# Nanobody design against a cytoplasmic protein from Empedobacter

Target, a cytoplasmic protein from Empedobacter (possibly one domain of it): MKYTIDFLKQAHRESIFNKSKILNTNGCACFCCEEIFSTAEIKEYFEEIEGKDETAVCPKCGIDSIIDDSFPINDPIFLTEMSKYWFE

Starting nanobody, numbered sequentially along the chain: QVQLVESGGGLVQPGGSLRLSCAASGFTFSKSVMSWVRQAPGEGFEWVSSIFIHDDVFDGDSAKGRFTTSRDDAKNTLYLQMSNLQPEDTGVYYCATSKSRFPYLGGASWGQGTQVTVSS

Predicted complex (target, then binder):
């Protein structure tokens, strides 16, 4: 693996309650379907807990697996290792 | 076909404990994200917890410090150990399987639920 499990866990923690962070970035990716897109393409944020930040929903597959471009989302190895660790 | 059957609910006094089980079949349990969700009388669904395929657990506010979610992949069973139960924990507890932490986003299969009642 190119990325450590701790790093993959760090990235996963940033996929929940992340609306504010997503809105302050230009690019994002879904590690469920491994698609990269502009943060402007996020059309749905889910409010689970009133008073907490909302969670971005992938516009392509509908899963709450969005992370922003502070992570190496343009490295396809990163997205593949995320997808395999969390869903395979 | 996916089947999820919850059990272990019941009547308990405040401060008490319960262990809920969810027996799963019809899918590859060890490769699936599992969640607990509850619904109090007259209220919407509340996310309790999710557990991912490497036993990484994510808790909602209601679970933090009091509830422990675990899975036994050999038995295809999801567990919720609840402690220090309060009347506010009263409701129907559902297990669900979905790739999302929040099964009510869609694409989830749900159990029929088990009733938990916390009362003096």
């Amino acid at each position: 693996m190119k990325y450590t499990i701790d790093f993959l866990k760090q990235a996963h923690r940033e996929s929940i309650f992340n609306k504010s962070k997503i809105l302050n970035t230009n690019g994002c990716a879904c590690f469920c379907c491994e698609e990269i897109f502009s943060t402007a393409e996020i059309k749905e944020y889910f409010e689970e807990i009133e008073g907490k930040d909302e969670t971005a929903v992938c516009p392509k597959c509908g899963i709450d697996s969005i992370i922003d471009d502070s992570f190496p989302i343009n490295d396809p190895i990163f997205l593949t290792e995320m997808s395999k660790y969390w869903f395979e | 076909q996916v089947q999820l059957v919850e059990s272990g609910g019941g009547l308990v006094q405040p401060g008490g404990s319960l262990r809920l089980s969810c027996a799963a079949s019809g899918f590859t349990f060890s490769k699936s994200v599992m969640s607990w969700v509850r619904q109090a009388p007259g209220e919407g669904f509340e996310w309790v917890s999710s557990i991912f395929i490497h036993d990484d657990v994510f808790d909602g506010d209601s679970a933090k410090g009091r509830f422990t979610t675990s899975r036994d992949d050999a038995k295809n069973t999801l567990y919720l150990q609840m402690s220090n139960l309060q009347p506010e924990d009263t409701g129907v507890y559902y297990c669900a399987t979905s790739k999302s932490r929040f099964p009510y986003l869609g694409g989830a299969s749900w159990g029929q639920g088990t009733q938990v009642t916390v009362s003096s």

All structures and binding outcomes here were computed, and none was measured.

## Trial 1: V33F

V33F, in the binder's CDR1, was predicted to be strongly deleterious. The valine had rested against target F87, whereas the phenylalanine met target H12. Binder I53 and H54 also lost contacts with the target's C-terminal end, suggesting that the ring was too bulky for this spot.

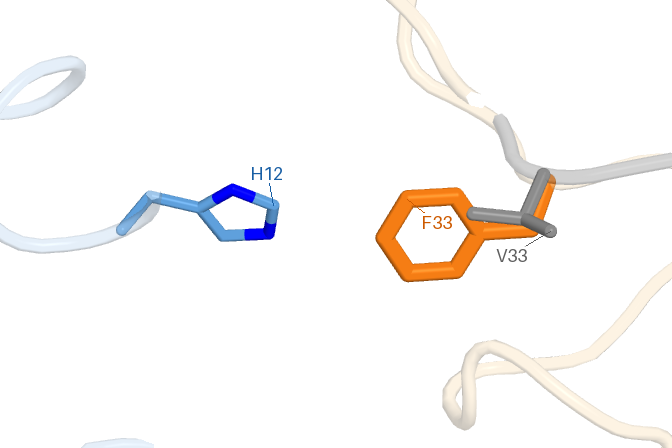
V33F near target H12, with the old binder laid onto the new pose, the old side chain gray, the new one orange and target residues blue. Throughout, dashed lines are the polar contacts of just the one model drawn; the text goes by what most predictions agree on, which may be fewer bonds.

## Trial 2: D56L

The CDR2 replacement D56L scored far below the incumbent, still the starting design. The aspartate had formed a salt bridge with target K9, hydrogen-bonded to Y85 and touched W86. Leucine can make neither polar interaction, which may be why no reliable binding mode emerged.

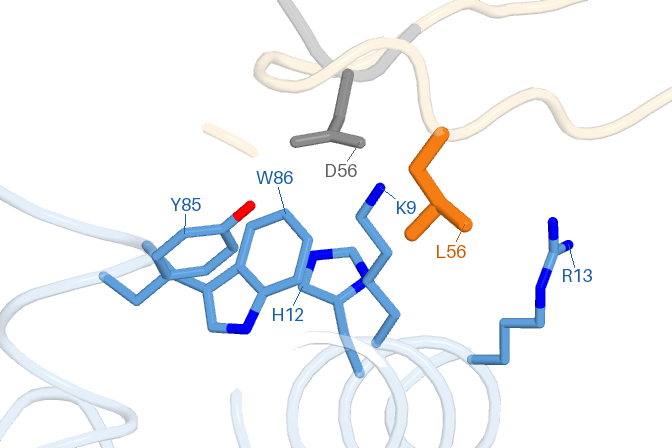
D56L with target K9, H12, R13, Y85 and W86.

## Trial 3: F58H

F58H, also in CDR2, was predicted to be neutral and was not kept. The phenylalanine had lain against target H12 and W86. Histidine gave up W86 but added a hydrogen bond to H12, apparently an even trade.

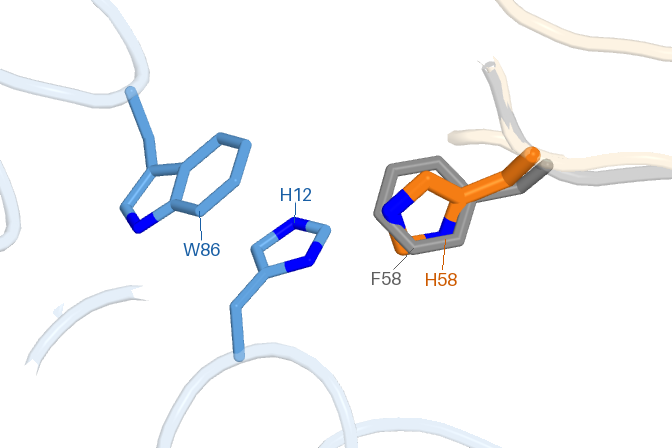
F58H beside target H12 and W86.

## Trial 4: I53Y

With I53Y in CDR2, the nanobody was a much poorer predicted binder. Isoleucine had fitted against target W86, F87 and E88, while tyrosine lay against Y85 and W86. Binder V33 lost F87 too, so the larger side chain may have kept the binder from settling there.

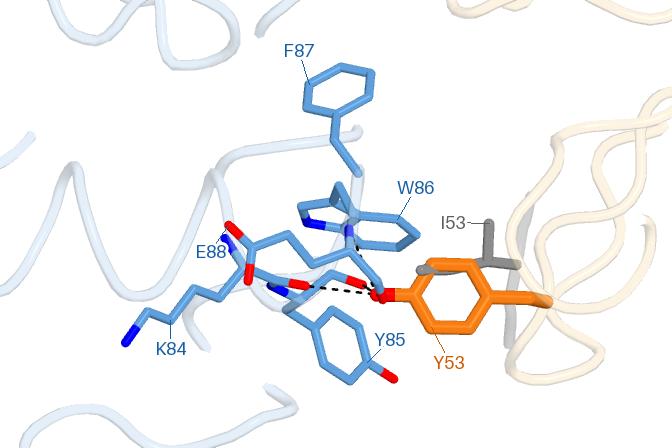
I53Y along target Y85, W86, F87 and E88.

## Trial 5: R101N

R101N, in CDR3, was predicted to destabilize the complex severely. The arginine had made a salt bridge with target D64, hydrogen-bonded to S15 and touched I16. Asparagine bonded to H12, S15 and D64 but offered no charge. The binder also shifted, pulling its V33 and I53 off target F87, which may have added to the cost.

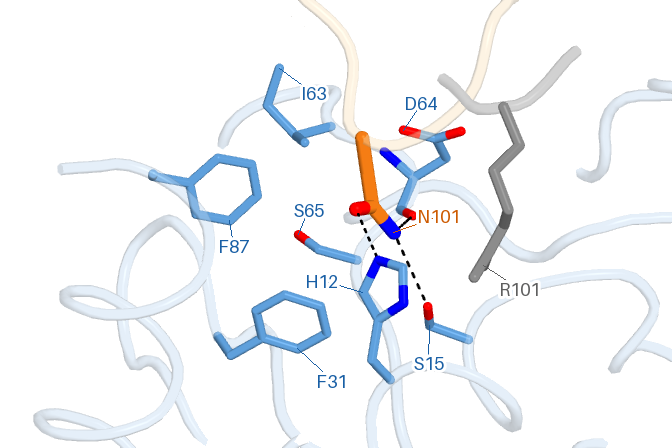
R101N near target H12, S15, D64 and F87, with the old binder laid onto the new pose.

## Trial 6: R101Y

R101Y scored far below the incumbent. Tyrosine kept the main-chain hydrogen bond to target D64 but lost the salt bridge and the bonds to S15, lying instead against H12, F31 and F87. The ring seemed to find room only by moving the binder, whose V33 and I53 again left target F87.

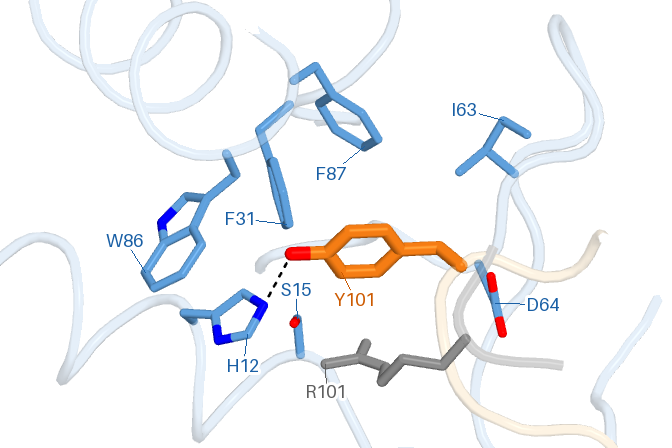
R101Y among target H12, S15, F31, D64 and F87.

## Trial 7: F52I

In CDR2, F52I was predicted to be deleterious. Phenylalanine had spanned target H12 and W86, but isoleucine reached only W86, and binder V33 and I53 lost target F87. A broad, flat ring probably filled this space better than a branched chain.

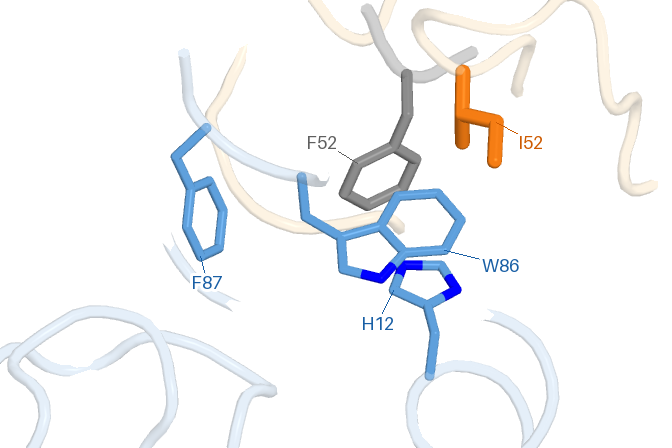
F52I with target H12, W86 and F87.

## Trial 8: F102W

The CDR3 replacement F102W gave a far poorer predicted binder. Phenylalanine had sat among target I16, F46 and E48. Tryptophan left F46 and reached H12 and D64 in a shifted pose that cost contacts with target W86 and F87. The indole was probably too large.

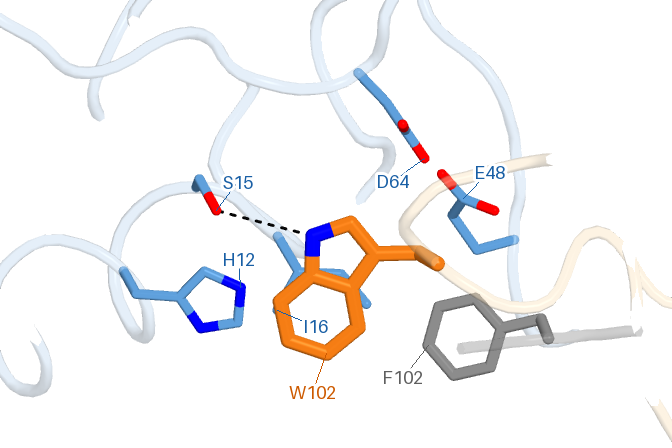
F102W near target H12, I16, E48 and D64, with the old binder laid onto the new pose.

## Trial 9: F102R

F102R scored below the incumbent. Arginine stayed against target F46 and gained salt bridges with E48 and D64, though it lost I16. The new charge pairs apparently did not repay the cost of placing a charge on a partly hydrophobic surface.

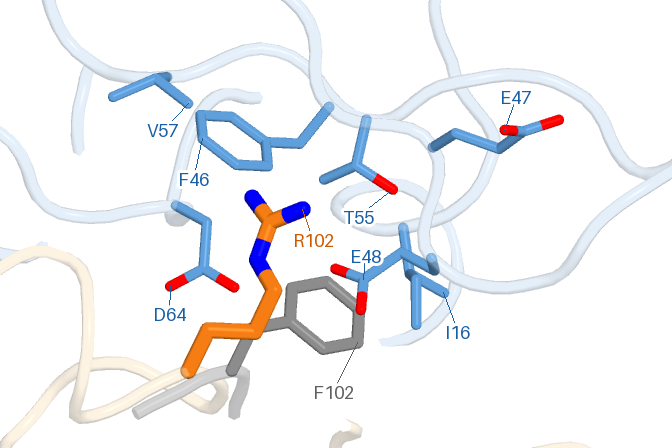
F102R with target I16, F46, E48 and D64.

## Trial 10: F102I

F102I made no appreciable difference to predicted binding and was not adopted. Isoleucine lost target I16 but retained F46 and E48, while binder R101 gained a salt bridge with target E48. Nonpolar character seemed to matter more here than aromaticity.

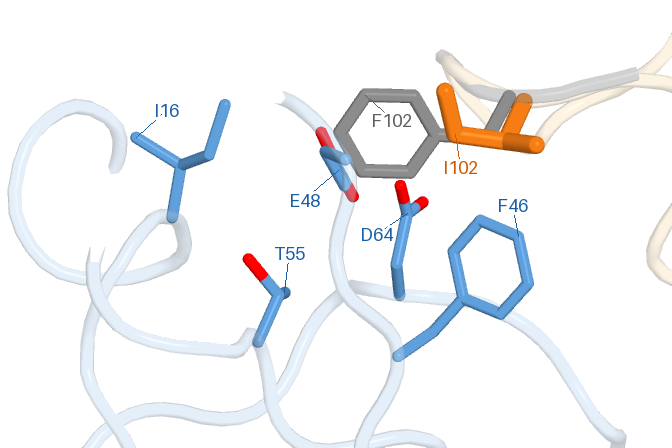
F102I with target I16, F46 and E48.

## Trial 11: F102Y

F102Y was predicted to destabilize the complex. Of phenylalanine's target partners, tyrosine kept E48 and lost the hydrophobic I16 and F46. Its hydroxyl found no hydrogen bond and may have pushed the ring out of place.

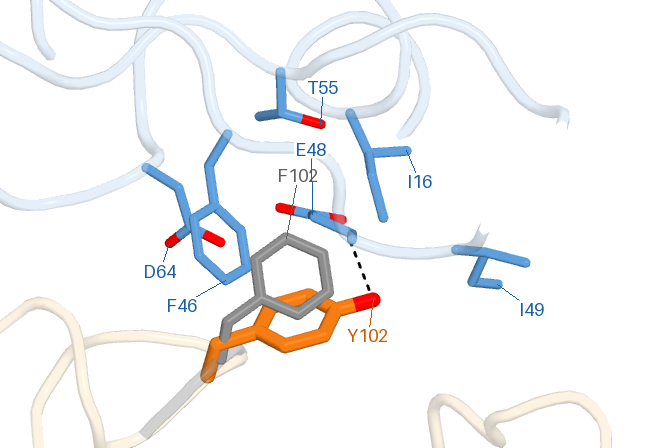
F102Y near target I16, F46 and E48.

## Trial 12: Y104F

Y104F, in CDR3, was predicted to be beneficial and became the incumbent. The ring stayed against target F46 but gave up its hydrogen bond to E48. Meanwhile binder F102 gained target F17 and I49, and binder R101 gained H12. Removing the hydroxyl may have let the loop settle better, outweighing the losses, which included binder V33's contact with target F87.

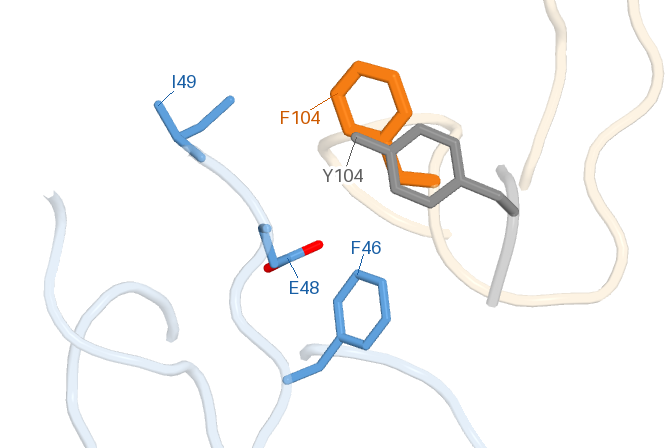
Y104F beside target F46, E48 and I49.

## Trial 13: R101T

R101T scored above the incumbent and was carried forward with Y104F. In this background the arginine had bonded to target H12 and S15 but no longer formed a salt bridge with D64. Threonine kept a hydrogen bond to H12 and the main-chain bond to D64.

A compact side chain may have held the loop at less cost in flexibility. The contacts did not fully explain the gain, however, and asparagine and tyrosine had been tried only before Y104F.

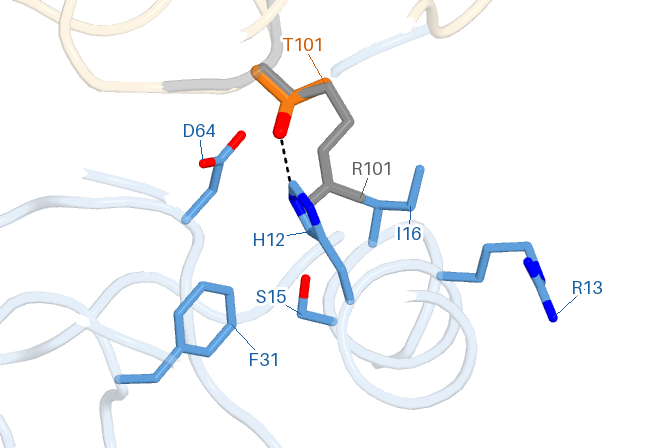
R101T with target H12, S15, I16 and D64.

## Trial 14: F102K

F102K was predicted to be highly deleterious. The phenylalanine had by then nestled among target I16, F17, E48 and I49, and with lysine the complex could not be modelled with confidence. As with arginine, a charge seemed ill suited to this largely nonpolar patch.

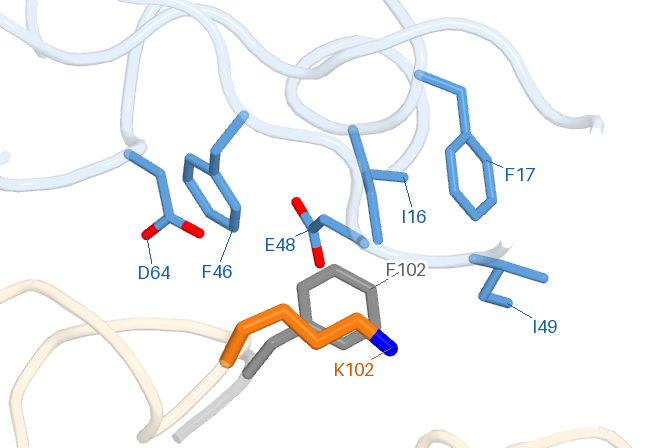
F102K near target I16, F17, E48 and I49.

## Trial 15: K99R

K99R, in CDR3, produced a much poorer predicted binder. Lysine had lain against target C32, I63 and F87 without a salt bridge, suggesting that its slender chain mattered. Arginine's wider tip may not have fitted, though the pose was too uncertain to tell.

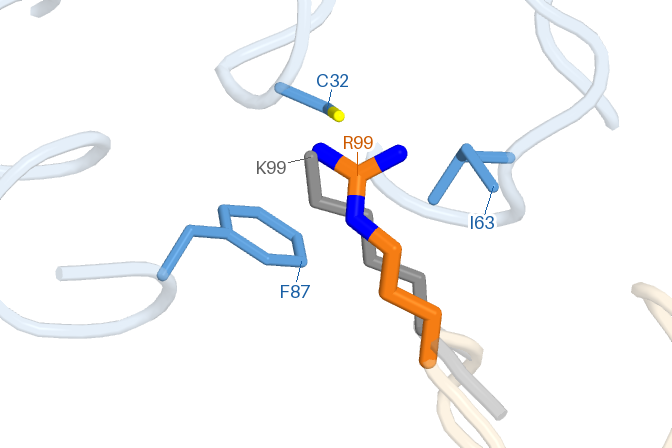
K99R with target C32, I63 and F87.

## Trial 16: L105R

The CDR3 replacement L105R was predicted to stabilize the complex and joined Y104F and R101T in the incumbent. Leucine had touched target F46 and D64. Arginine kept F46 and formed a salt bridge with E48, plausibly satisfying both a nonpolar and an acidic neighbour.

Changes in CDR2 may also have contributed. Binder D56 exchanged target K9 and Y85 for H12 and R13, and the main chain of binder V57 bonded to target R13.

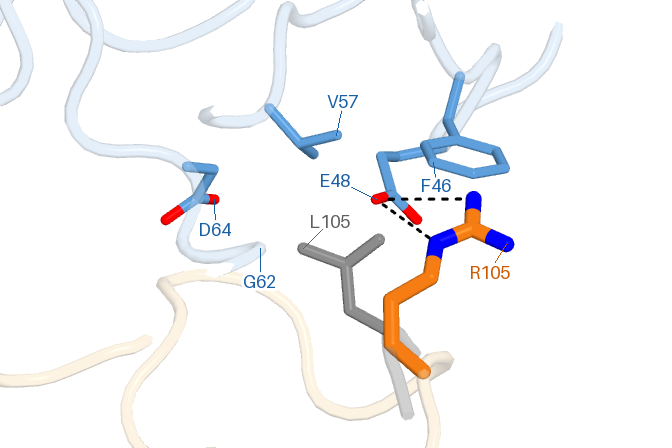
L105R with target F46, E48 and D64.

## Trial 17: H54S

H54S, in CDR2, scored far below the incumbent. Serine still touched target Y85 but lost histidine's hydrogen bond to its backbone, probably for lack of reach. Binder D56 also swung back from target H12 and R13 to K9 and Y85, and binder V57 lost its bond to R13.

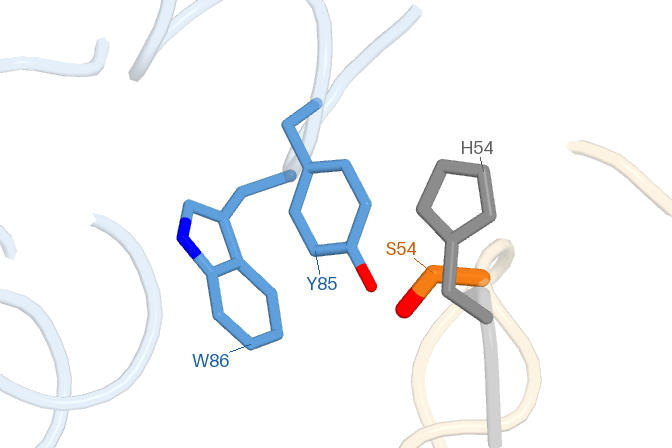
H54S beside target Y85 and W86.

## Trial 18: F104W

F104W, in CDR3, was predicted to be neutral, so phenylalanine stayed. By then it only grazed target E48 and I49. Tryptophan leaned on E48 and hydrogen-bonded to its backbone, but this apparently peripheral position gained little from it.

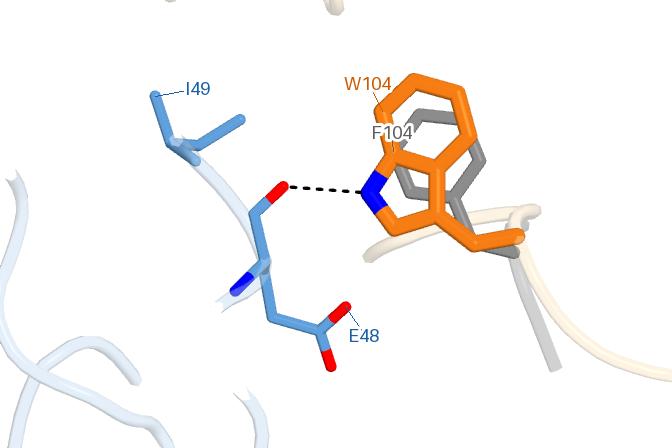
F104W next to target E48 and I49.

## Trial 19: S100E

The CDR3 replacement S100E scored level with the incumbent and was not retained. Serine had only brushed target G62, I63 and D64. Glutamate contacted I63 and D64 and bonded to the D64 backbone, but brought its charge near the acidic E48 and D64, and binder R105 lost its salt bridge. Gains and losses seemed to cancel.

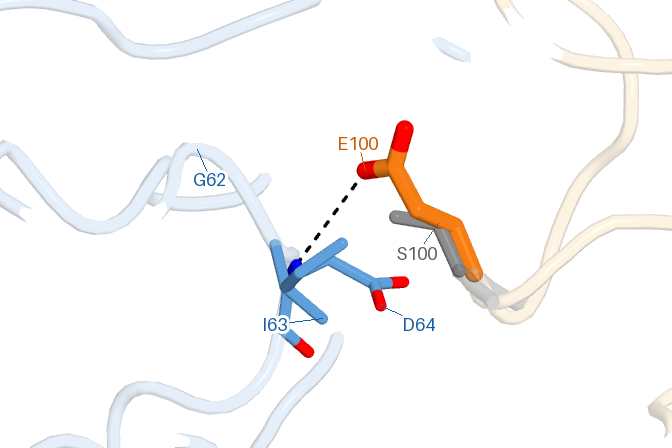
S100E with target G62, I63 and D64.

## The final design

The best design combined R101T, Y104F and L105R, all in CDR3. It was a far better predicted binder than the starting nanobody, with a confidently modelled interface.

Final sequence: QVQLVESGGGLVQPGGSLRLSCAASGFTFSKSVMSWVRQAPGEGFEWVSSIFIHDDVFDGDSAKGRFTTSRDDAKNTLYLQMSNLQPEDTGVYYCATSKSTFPFRGGASWGQGTQVTVSS

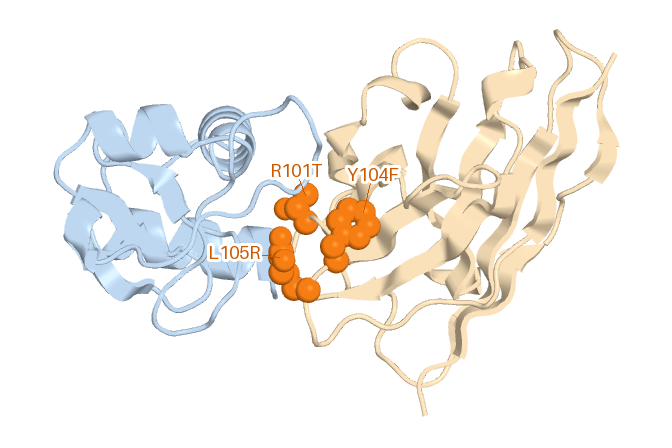
The final complex, with the target pale blue, the binder pale orange and side chains that differ from the start as orange spheres.

## What the predictions favor

Against the target's helical residues H12, R13 and Y85 to F87, the predictions favored the original CDR2. That meant an aromatic F52, a branched I53, an H54 able to reach the target's Y85 backbone, and an acidic D56 near target K9 or R13. Binder position 58 accepted phenylalanine or histidine.

In CDR3, they favored a slender K99 against target C32, I63 and F87, and a compact T101 bonded to target D64. Binder position 102 needed a moderately sized nonpolar side chain, with phenylalanine covering target I16, F17 and I49. Position 104 did better with phenylalanine than tyrosine and tolerated tryptophan, while arginine at 105 suited target F46 and E48.

They disfavored bulkier side chains at binder positions 33, 53 and 99, leucine at 56, serine at 54, and asparagine or tyrosine at 101 in the starting background. At 102, tryptophan, tyrosine and positive charges all lowered predicted binding, even when new salt bridges formed.